# A minibinder on the helices and loops of Bacillus FtsK

The binder covers a mixed surface of helices and loops on the Bacillus cell division protein FtsK. The helices present a tyrosine among polar and charged side chains, while the loops offer exposed backbone and several nonpolar residues. All structures and binding effects described here are computed predictions, not experimental measurements.

Target sequence: MISSQTEEIIEIIYESAKQFVIEQQKVSVSFLQRRFRIGYTVAATIVDRLEEEGIVGPANVNLHPRDVLVKE

Starting binder, 93 residues: MTKEEIAEELHEAGNKFAAILEDLEAGKFVSIEEPLKLLDKLKKLAKKSKDKLQKKRIKWLAVEVVADEYIQESFSKEQIEIAKKYLRAVINV

Structure prediction before any mutation:
């Protein structure tokens, strides 16, 4: 039930989050949390999917912030 | 701790960090102790986690706590160096 609601929220906002990240040329979990008023787990899942899609680079514990791999 | 209990603690830690950032953006005073407590909690969670992906998420949040623009701008260079030492402790788990 909670996981189903989480997926529903992601489906609604993912494209908006993706466009926002591309426009801002920066990304973090907290950045999405604050912009979209969502919890940590939802935001972290969105970032994971952006990485899987190739929109953002992998997290690197020695490099910060994550690269945004798509311009414009 | 179970994987699920750690996940719940991580969820609350991420929400706490977002709240700290809201306070900083609003011009409210936030002691450096708040980000440091968060980093120490993340270190403890990382030590308890037996799941590789969960450990990676814990470490990602720790990196964000130190590297965030509002954090970097709101605290002194000396305070940030202390936070970096805490971050290294999380990463080296």
């Amino acid at each position: 039930m909670i996981s189903s609601q989480t997926e529903e929220i992601i489906e609604i906002i993912y494209e908006s989050a993706k466009q926002f990240v591309i426009e801002q040329q920066k990304v973090s979990v907290s950045f999405l949390q604050r912009r979209f008023r969502i919890g940590y787990t939802v935001a972290a899942t969105i970032v994971d999917r952006l990485e899987e899609e190739g929109i953002v680079g992998p997290a690197n514990v020695n490099l910060h912030p994550r690269d945004v791999l798509v311009k414009e | 701790m179970t994987k699920e209990e750690i996940a719940e603690e991580l969820h609350e830690a991420g929400n706490k960090f977002a709240a700290i950032l809201e306070d900083l953006e609003a011009g409210k005073f936030v002691s450096i102790e708040e980000p440091l407590k968060l980093l120490d909690k993340l270190k403890k969670l990382a030590k308890k986690s037996k799941d590789k992906l969960q450990k990676k998420r814990i470490k990602w949040l720790a990196v964000e706590v130190v590297a965030d623009e509002y954090i970097q701008e709101s605290f002194s260079k000396e305070q940030i160096e202390i936070a970096k030492k805490y971050l290294r402790a999380v990463i080296n788990v």

Binder helix 1 lies along target S30, Q33, R34 and G39 to T41. Helix 3 spans target S28, V29, Y40 and D48 and reaches the target loop from A59 to R66, with helices 4 and 5 adding contacts. Target residues are always labelled as such, and all others belong to the binder. Each variant is made from the running best, initially the starting binder, and compared with it.

## The target helices and the neighbouring loop

Variant 1 combines R57M and V63S. R57 rests against target A44 and forms a salt bridge with target D48, while V63 touches target V61. My guess from the prediction is that the pair weakens binding, so it is dropped. The variant has no reliable placement on the target. Losing a charge pair and a nonpolar contact together is a plausible cause.

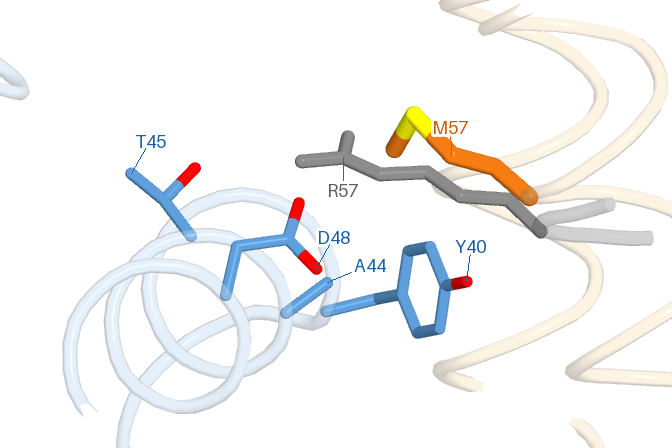
R57M beside target Y40, A44, T45 and D48, with the old side chain gray, the new one orange and target residues blue. Throughout, dashed lines are the polar contacts of just the one model drawn; a bond that most other predictions lack is treated as absent in the text.

Variant 2 carries F17V and Y70F. F17 lies against target S30, and Y70 only grazes target R34. The change seems to do nothing to predicted binding and is not kept. V17 makes no lasting contact, and F70 stays at the fringe. Neither the ring at 17 nor the hydroxyl at 70 appears essential.

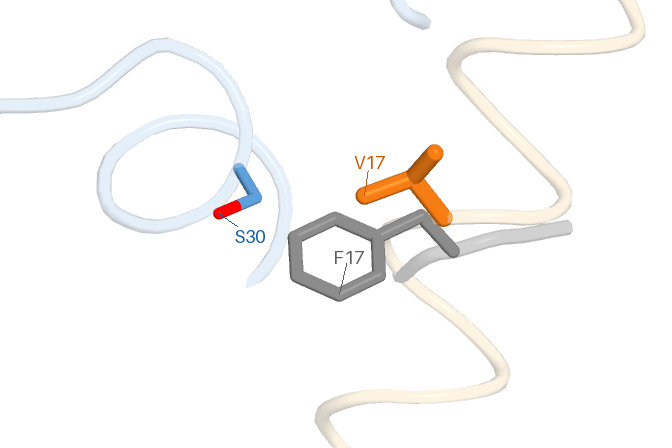
F17V next to target S30.

Variant 3 makes the replacements N15F and A18L. N15 hydrogen-bonds to target Q33 and the backbone of target Y40, and A18 sits against the same glutamine. Predicted affinity annotation: a large decline from the running best. No dependable bound arrangement emerges. I suspect that two bulky groups crowd a close-fitting polar spot, and phenylalanine cannot replace the amide's hydrogen bonds.

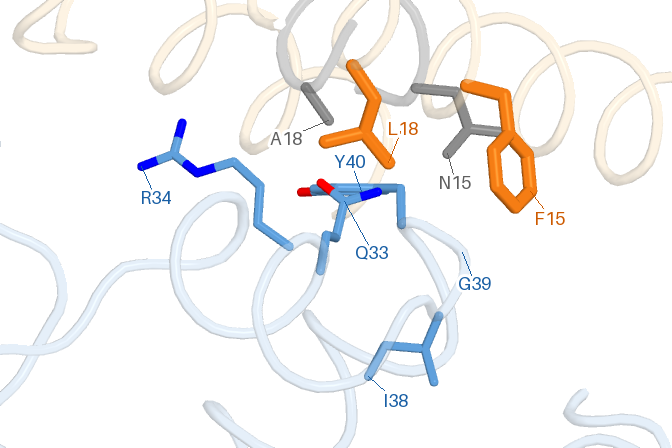
N15F and A18L near target Q33, R34, G39 and Y40.

Variant 4 pairs L21I with L87A. L21 leans on target R34, whereas L87 in helix 5 has no persistent target contact. I read the prediction as much stronger binding, and this becomes the running best. I21 still meets target R34. Elsewhere, A67 gains contact with target P65, and K84 and R88 reach target L63. A smaller residue at 87 may let helices 3 and 5 settle against the loop, though the two replacements are not tested separately.

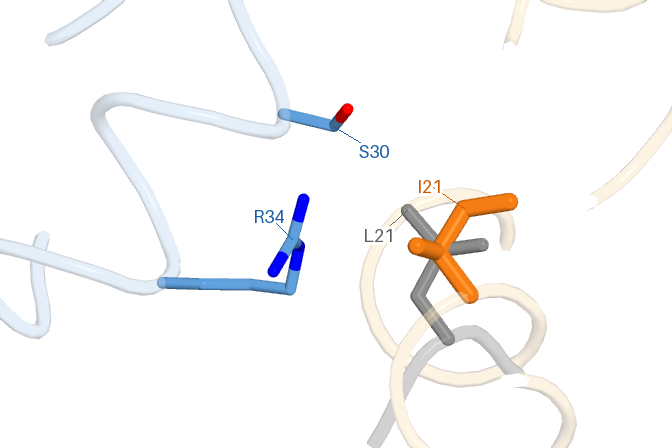
L21I alongside target S30 and R34.

Variant 5 introduces F17N and V63I. F17 touches target S30, and V63 now rests on target L63. The change seems to help modelled binding, and both replacements are carried forward. N17 only brushes target S30, while I63 spreads across target N60, V61 and L63, and W60 picks up target D48. Isoleucine's extra carbon probably fills space along the loop, although N17 may also contribute.

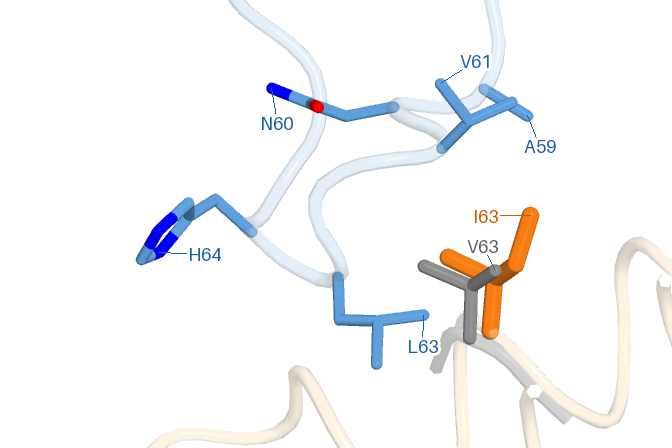
V63I against target A59, N60, V61, L63 and H64.

Variant 6 contains V66L and K84Q, at two positions that touch target L63. Computed affinity annotation: no real departure from the running best, which stays. Both new side chains keep that contact, A87 joins them, and R88 hydrogen-bonds to the backbone of target V61. The added contacts bring no evident benefit, perhaps because this patch is already well covered.

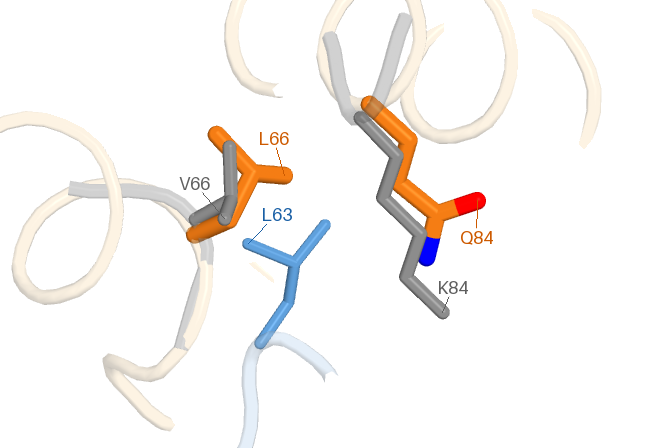
V66L and K84Q around target L63.

## Target K26 to Y40 and the flanking contacts

Variant 7 combines E64N and D68E. E64 fits against target S28 and V29 and hydrogen-bonds to the valine's backbone, while D68 skims target S30 and R34. I expect from the model that the pair greatly weakens binding. E68 forms hydrogen bonds with target S28 and S30, but N64 scarcely reaches that segment. The new bonds apparently cannot make up for a long carboxylate seated against exposed backbone.

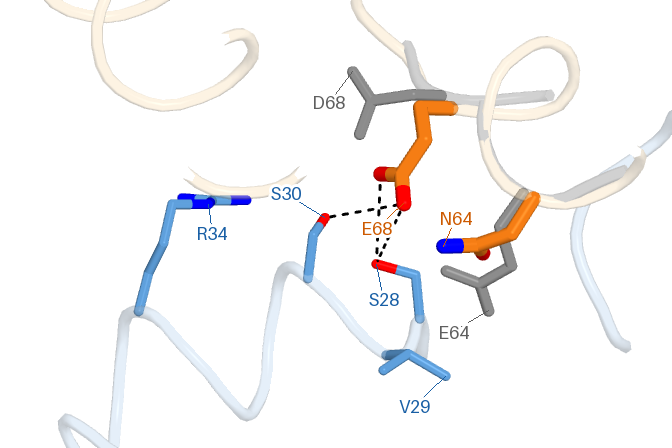
E64N and D68E near target S28, V29, S30 and R34.

Variant 8 carries I21G and E69M. I21 lies along target R34, and E69 forms a salt bridge with target K26. The change seems to hurt predicted binding. G21 hardly meets the arginine, M69 has no stable partner, and L10 loses target Y40. New contacts, including a salt bridge from E64 to target R66, do not compensate. Lost packing, lost charge and glycine's tendency to loosen a helix could all contribute.

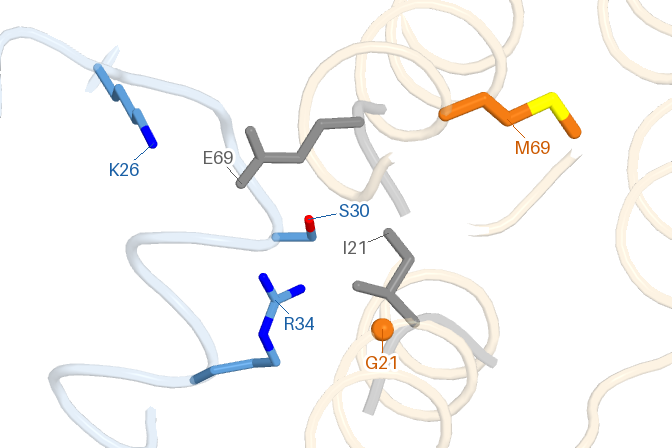
I21G and E69M with target K26, S30 and R34.

Variant 9 pairs N15F with L61I. N15 bonds to target Q33 and the backbone of target Y40, and L61 presses against that tyrosine. Modelled affinity annotation: a steep fall from the running best. The binder's position becomes uncertain. N15F is shared with variant 3, which points toward the loss of the amide without clearing L61I.

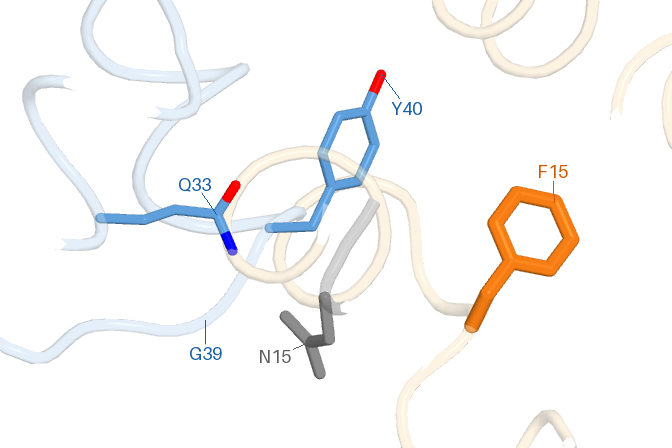
N15F near target Q33, G39 and Y40, with the variant laid onto the earlier design's pose.

Variant 10 makes the replacements N15R and A67V. N15 links target Q33 and Y40, and A67 nestles against target H64 and P65. My guess, given the prediction, is that binding weakens sharply. R15 barely reaches target Q33, and the hydrogen bonds are gone. V67 adds target L63, but H11 loses target G39 and I63 loses target N60. Arginine is polar, yet probably too long to reproduce asparagine's geometry.

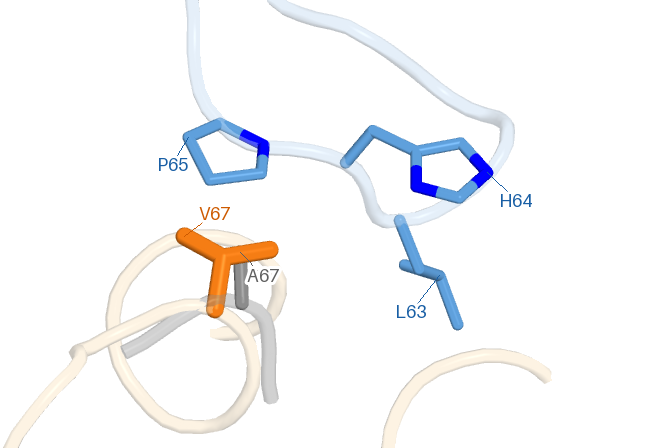
A67V beside target L63, H64 and P65.

Variant 11 contains L61D and E69M. L61 contacts target Y40, and E69 pairs with target K26. The change seems to hurt computed binding badly. D61 still touches the tyrosine and even hydrogen-bonds to it, but the salt bridge at 69 disappears, L10 loses target Y40, and E64 no longer nestles against target V29. Burying a charge beside an aromatic ring may cost more than the new hydrogen bond returns.

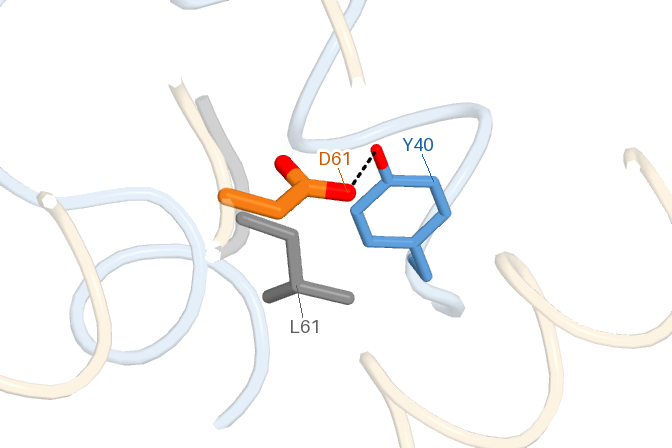
L61D next to target Y40.

Variant 12 introduces G14A and A67N. G14 lies just within reach of target Q33 and Y40, and A67 touches target H64 and P65. Predicted affinity annotation: far below the running best. N67 bonds to the backbone of target L63 and keeps target P65. A14 now presses on target Y40, while N15 loses its bond to that residue's backbone and A18 loses target Q33. Even one added methyl group may wedge helix 1 out of place.

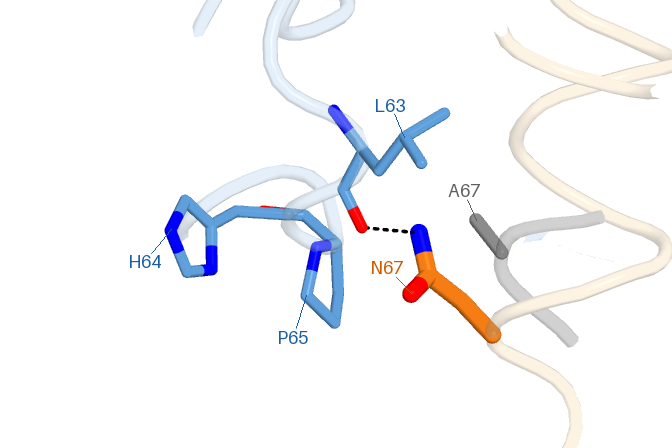
A67N alongside target L63, H64 and P65.

Variant 13 combines N15V and E64L. The original side chains hydrogen-bond to the backbone of target Y40 and V29, respectively, and N15 also bonds to target Q33. I take the prediction to mean much weaker binding. No trustworthy complex results. Neither nonpolar side chain can make those bonds, so two anchoring points are probably lost at once.

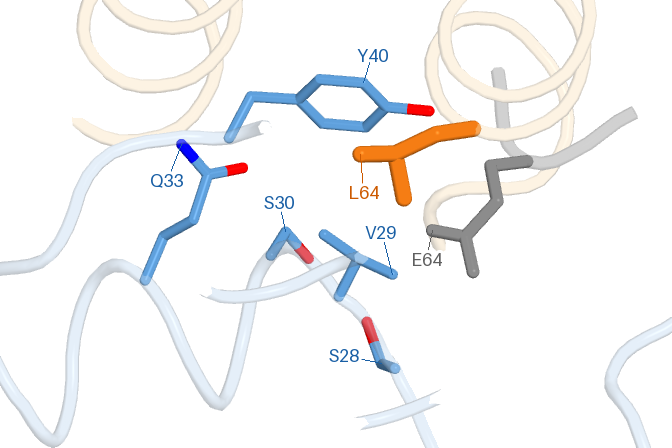
E64L among target S28, V29, S30, Q33 and Y40.

Variant 14 carries V66F and E69M. V66 touches target L63, and E69 bridges to target K26. The change seems to do considerable harm to modelled binding. F66 stays on the leucine, M69 finds no lasting contact, and A67 loses target H64, although D68 gains bonds to target S28 and S30. Every variant with E69M declines, suggesting that the salt bridge matters. The bulky ring may add strain.

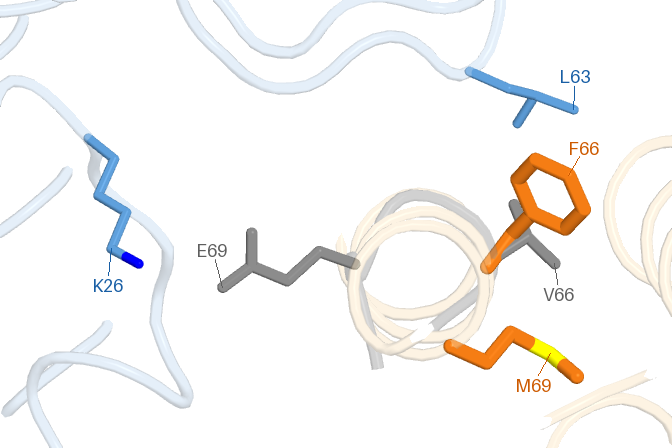
V66F and E69M with target L63 and K26.

Variant 15 pairs E64L with I91E. E64 holds the backbone of target V29, and I91 now only grazes target L63. Computed affinity annotation: a large drop from the running best. The binder cannot be placed with confidence. Given the marginal contact at 91 and the similar result in variant 13, the missing carboxylate at 64 is the likelier cause.

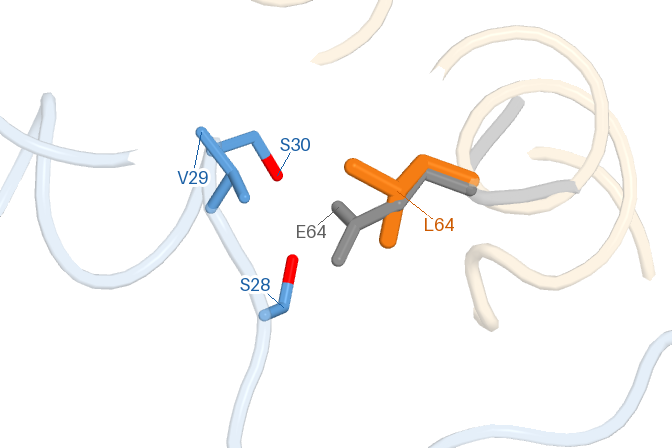
E64L beside target S28, V29 and S30.

## The charged rim and the loop backbones

Variant 16 makes the replacements I21Y and E22Q. I21 rests on target R34, and E22 forms a salt bridge with target R37. My guess from the model is that the pair weakens binding. Y21 keeps its contact, but Q22 loses the bridge and merely brushes target R34. Removing a negative charge beside two arginines is a reasonable explanation, though the larger ring may also fit less well.

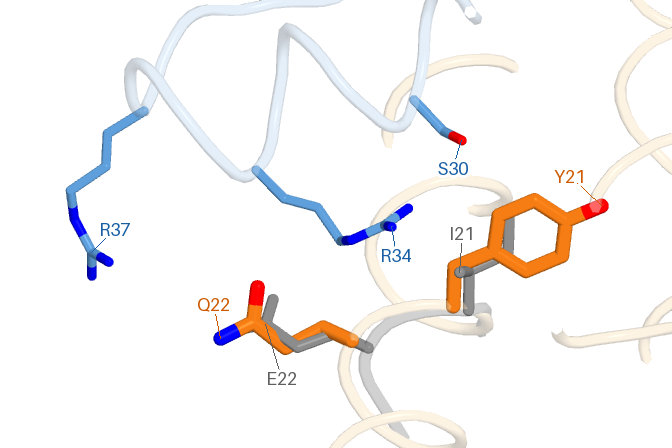
I21Y and E22Q near target S30, R34 and R37.

Variant 17 contains W60A and Y70F. W60 lies against target D48 and A59, and Y70 skims target R34. The change seems to help predicted binding, and this becomes the running best. A60 and F70 hardly touch the target. However, K56 gains a salt bridge with target E51, R57 a hydrogen bond to target T45, and H11 one to the backbone of target T41. Removing the tryptophan may let these polar groups approach. Y70F was part of a neutral pair in variant 2, which fits this reading without proving it.

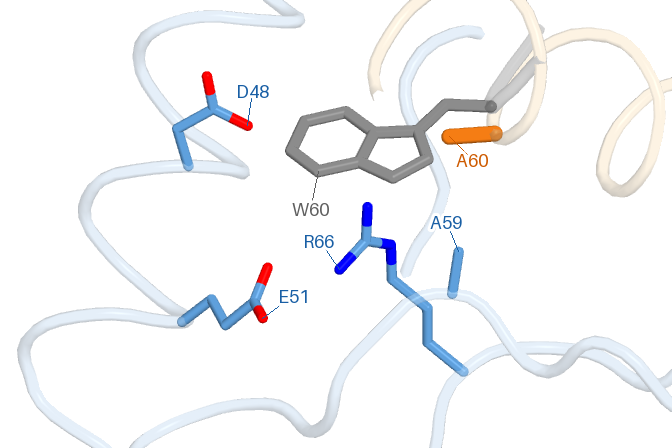
W60A among target D48, E51, A59 and R66.

Variant 18 introduces K56N and A67N. K56 pairs with target E51, and A67 sits against target H64 and P65. Modelled affinity annotation: about level with the running best, so neither replacement is kept. N56 loses the bridge, while N67 retains both contacts and bonds to the backbone of target H64. I63 loses target V61, and R88 loses target L63. These effects may be small or may cancel. The tolerance of A67N here casts suspicion on G14A in variant 12, although the backgrounds differ.

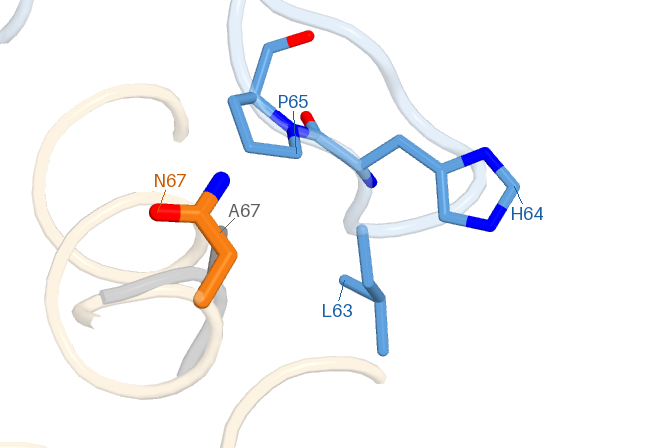
A67N facing target L63, H64 and P65.

Variant 19 combines E64Q and A87D. E64 touches target S28 and V29 and now bonds to the backbone of target V29 and S30, as well as the serine's side chain. A87 just reaches target L63. I read the prediction as far weaker binding. Q64 keeps the bond to target V29 but loses those to target S30, D87 remains peripheral, and V66 loses target L63. A neutral amide probably suits this site less than a carboxylate, and a charge at 87 may also disturb helix 5.

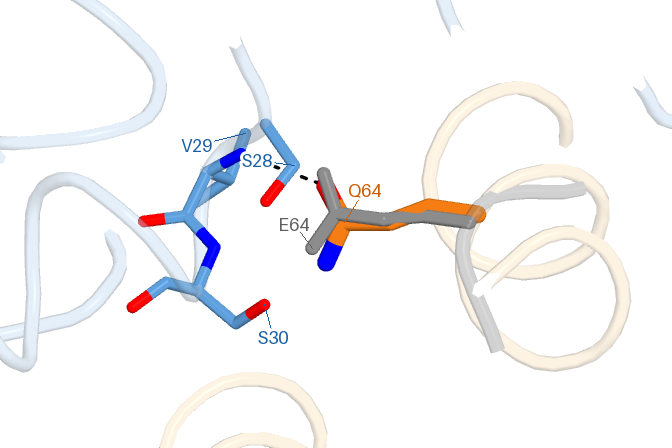
E64Q against target S28, V29 and S30.

## The whole interface

The best design overall is variant 17, which carries F17N, L21I, W60A, V63I, Y70F and L87A. It is predicted to bind far better than the starting binder, and its interface is modelled with confidence.

Final sequence: MTKEEIAEELHEAGNKNAAIIEDLEAGKFVSIEEPLKLLDKLKKLAKKSKDKLQKKRIKALAIEVVADEFIQESFSKEQIEIAKKYARAVINV

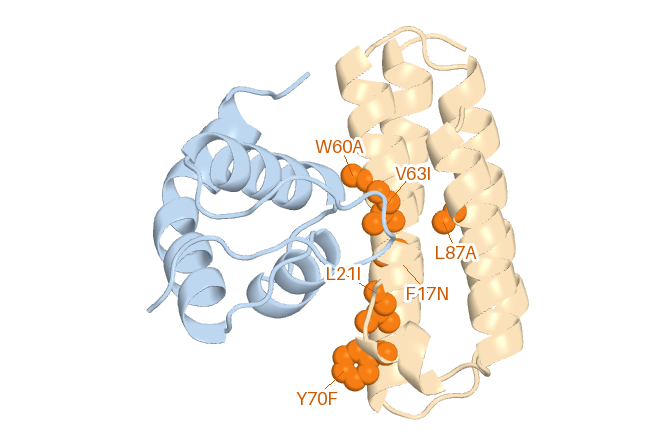
The final complex, with the target pale blue, the binder pale orange and side chains that differ from the start as orange spheres.

The predictions favor two polar anchors on the target backbone: asparagine at binder position 15, linking target Q33 and Y40, and glutamate at 64, seated against target S28 to S30. Every variant that alters either fares far worse. Because all replacements come in pairs, these and the other single-position preferences remain inferences.

Around the anchors, the predictions favor moderate nonpolar side chains: L10 and L61 on target Y40, I21 on target R34, and I63, V66 and A67 along the target loop from A59 to P65. They also favor leaving room, with glycine at 14 and alanine at 18, 60 and 87. The preferred charges complement the target's, with E22, E25 and E69 facing target R37, R34 and K26, respectively, and R57 facing target D48. Positions 17, 56, 70 and 84 appear more tolerant.

The predictions argue against crowding helix 1 near target Q33 and Y40, placing a charge at 61, or neutralizing the acidic residues that face target arginines and lysine. Extra contacts elsewhere are not expected to rescue a binder that gives up its anchors.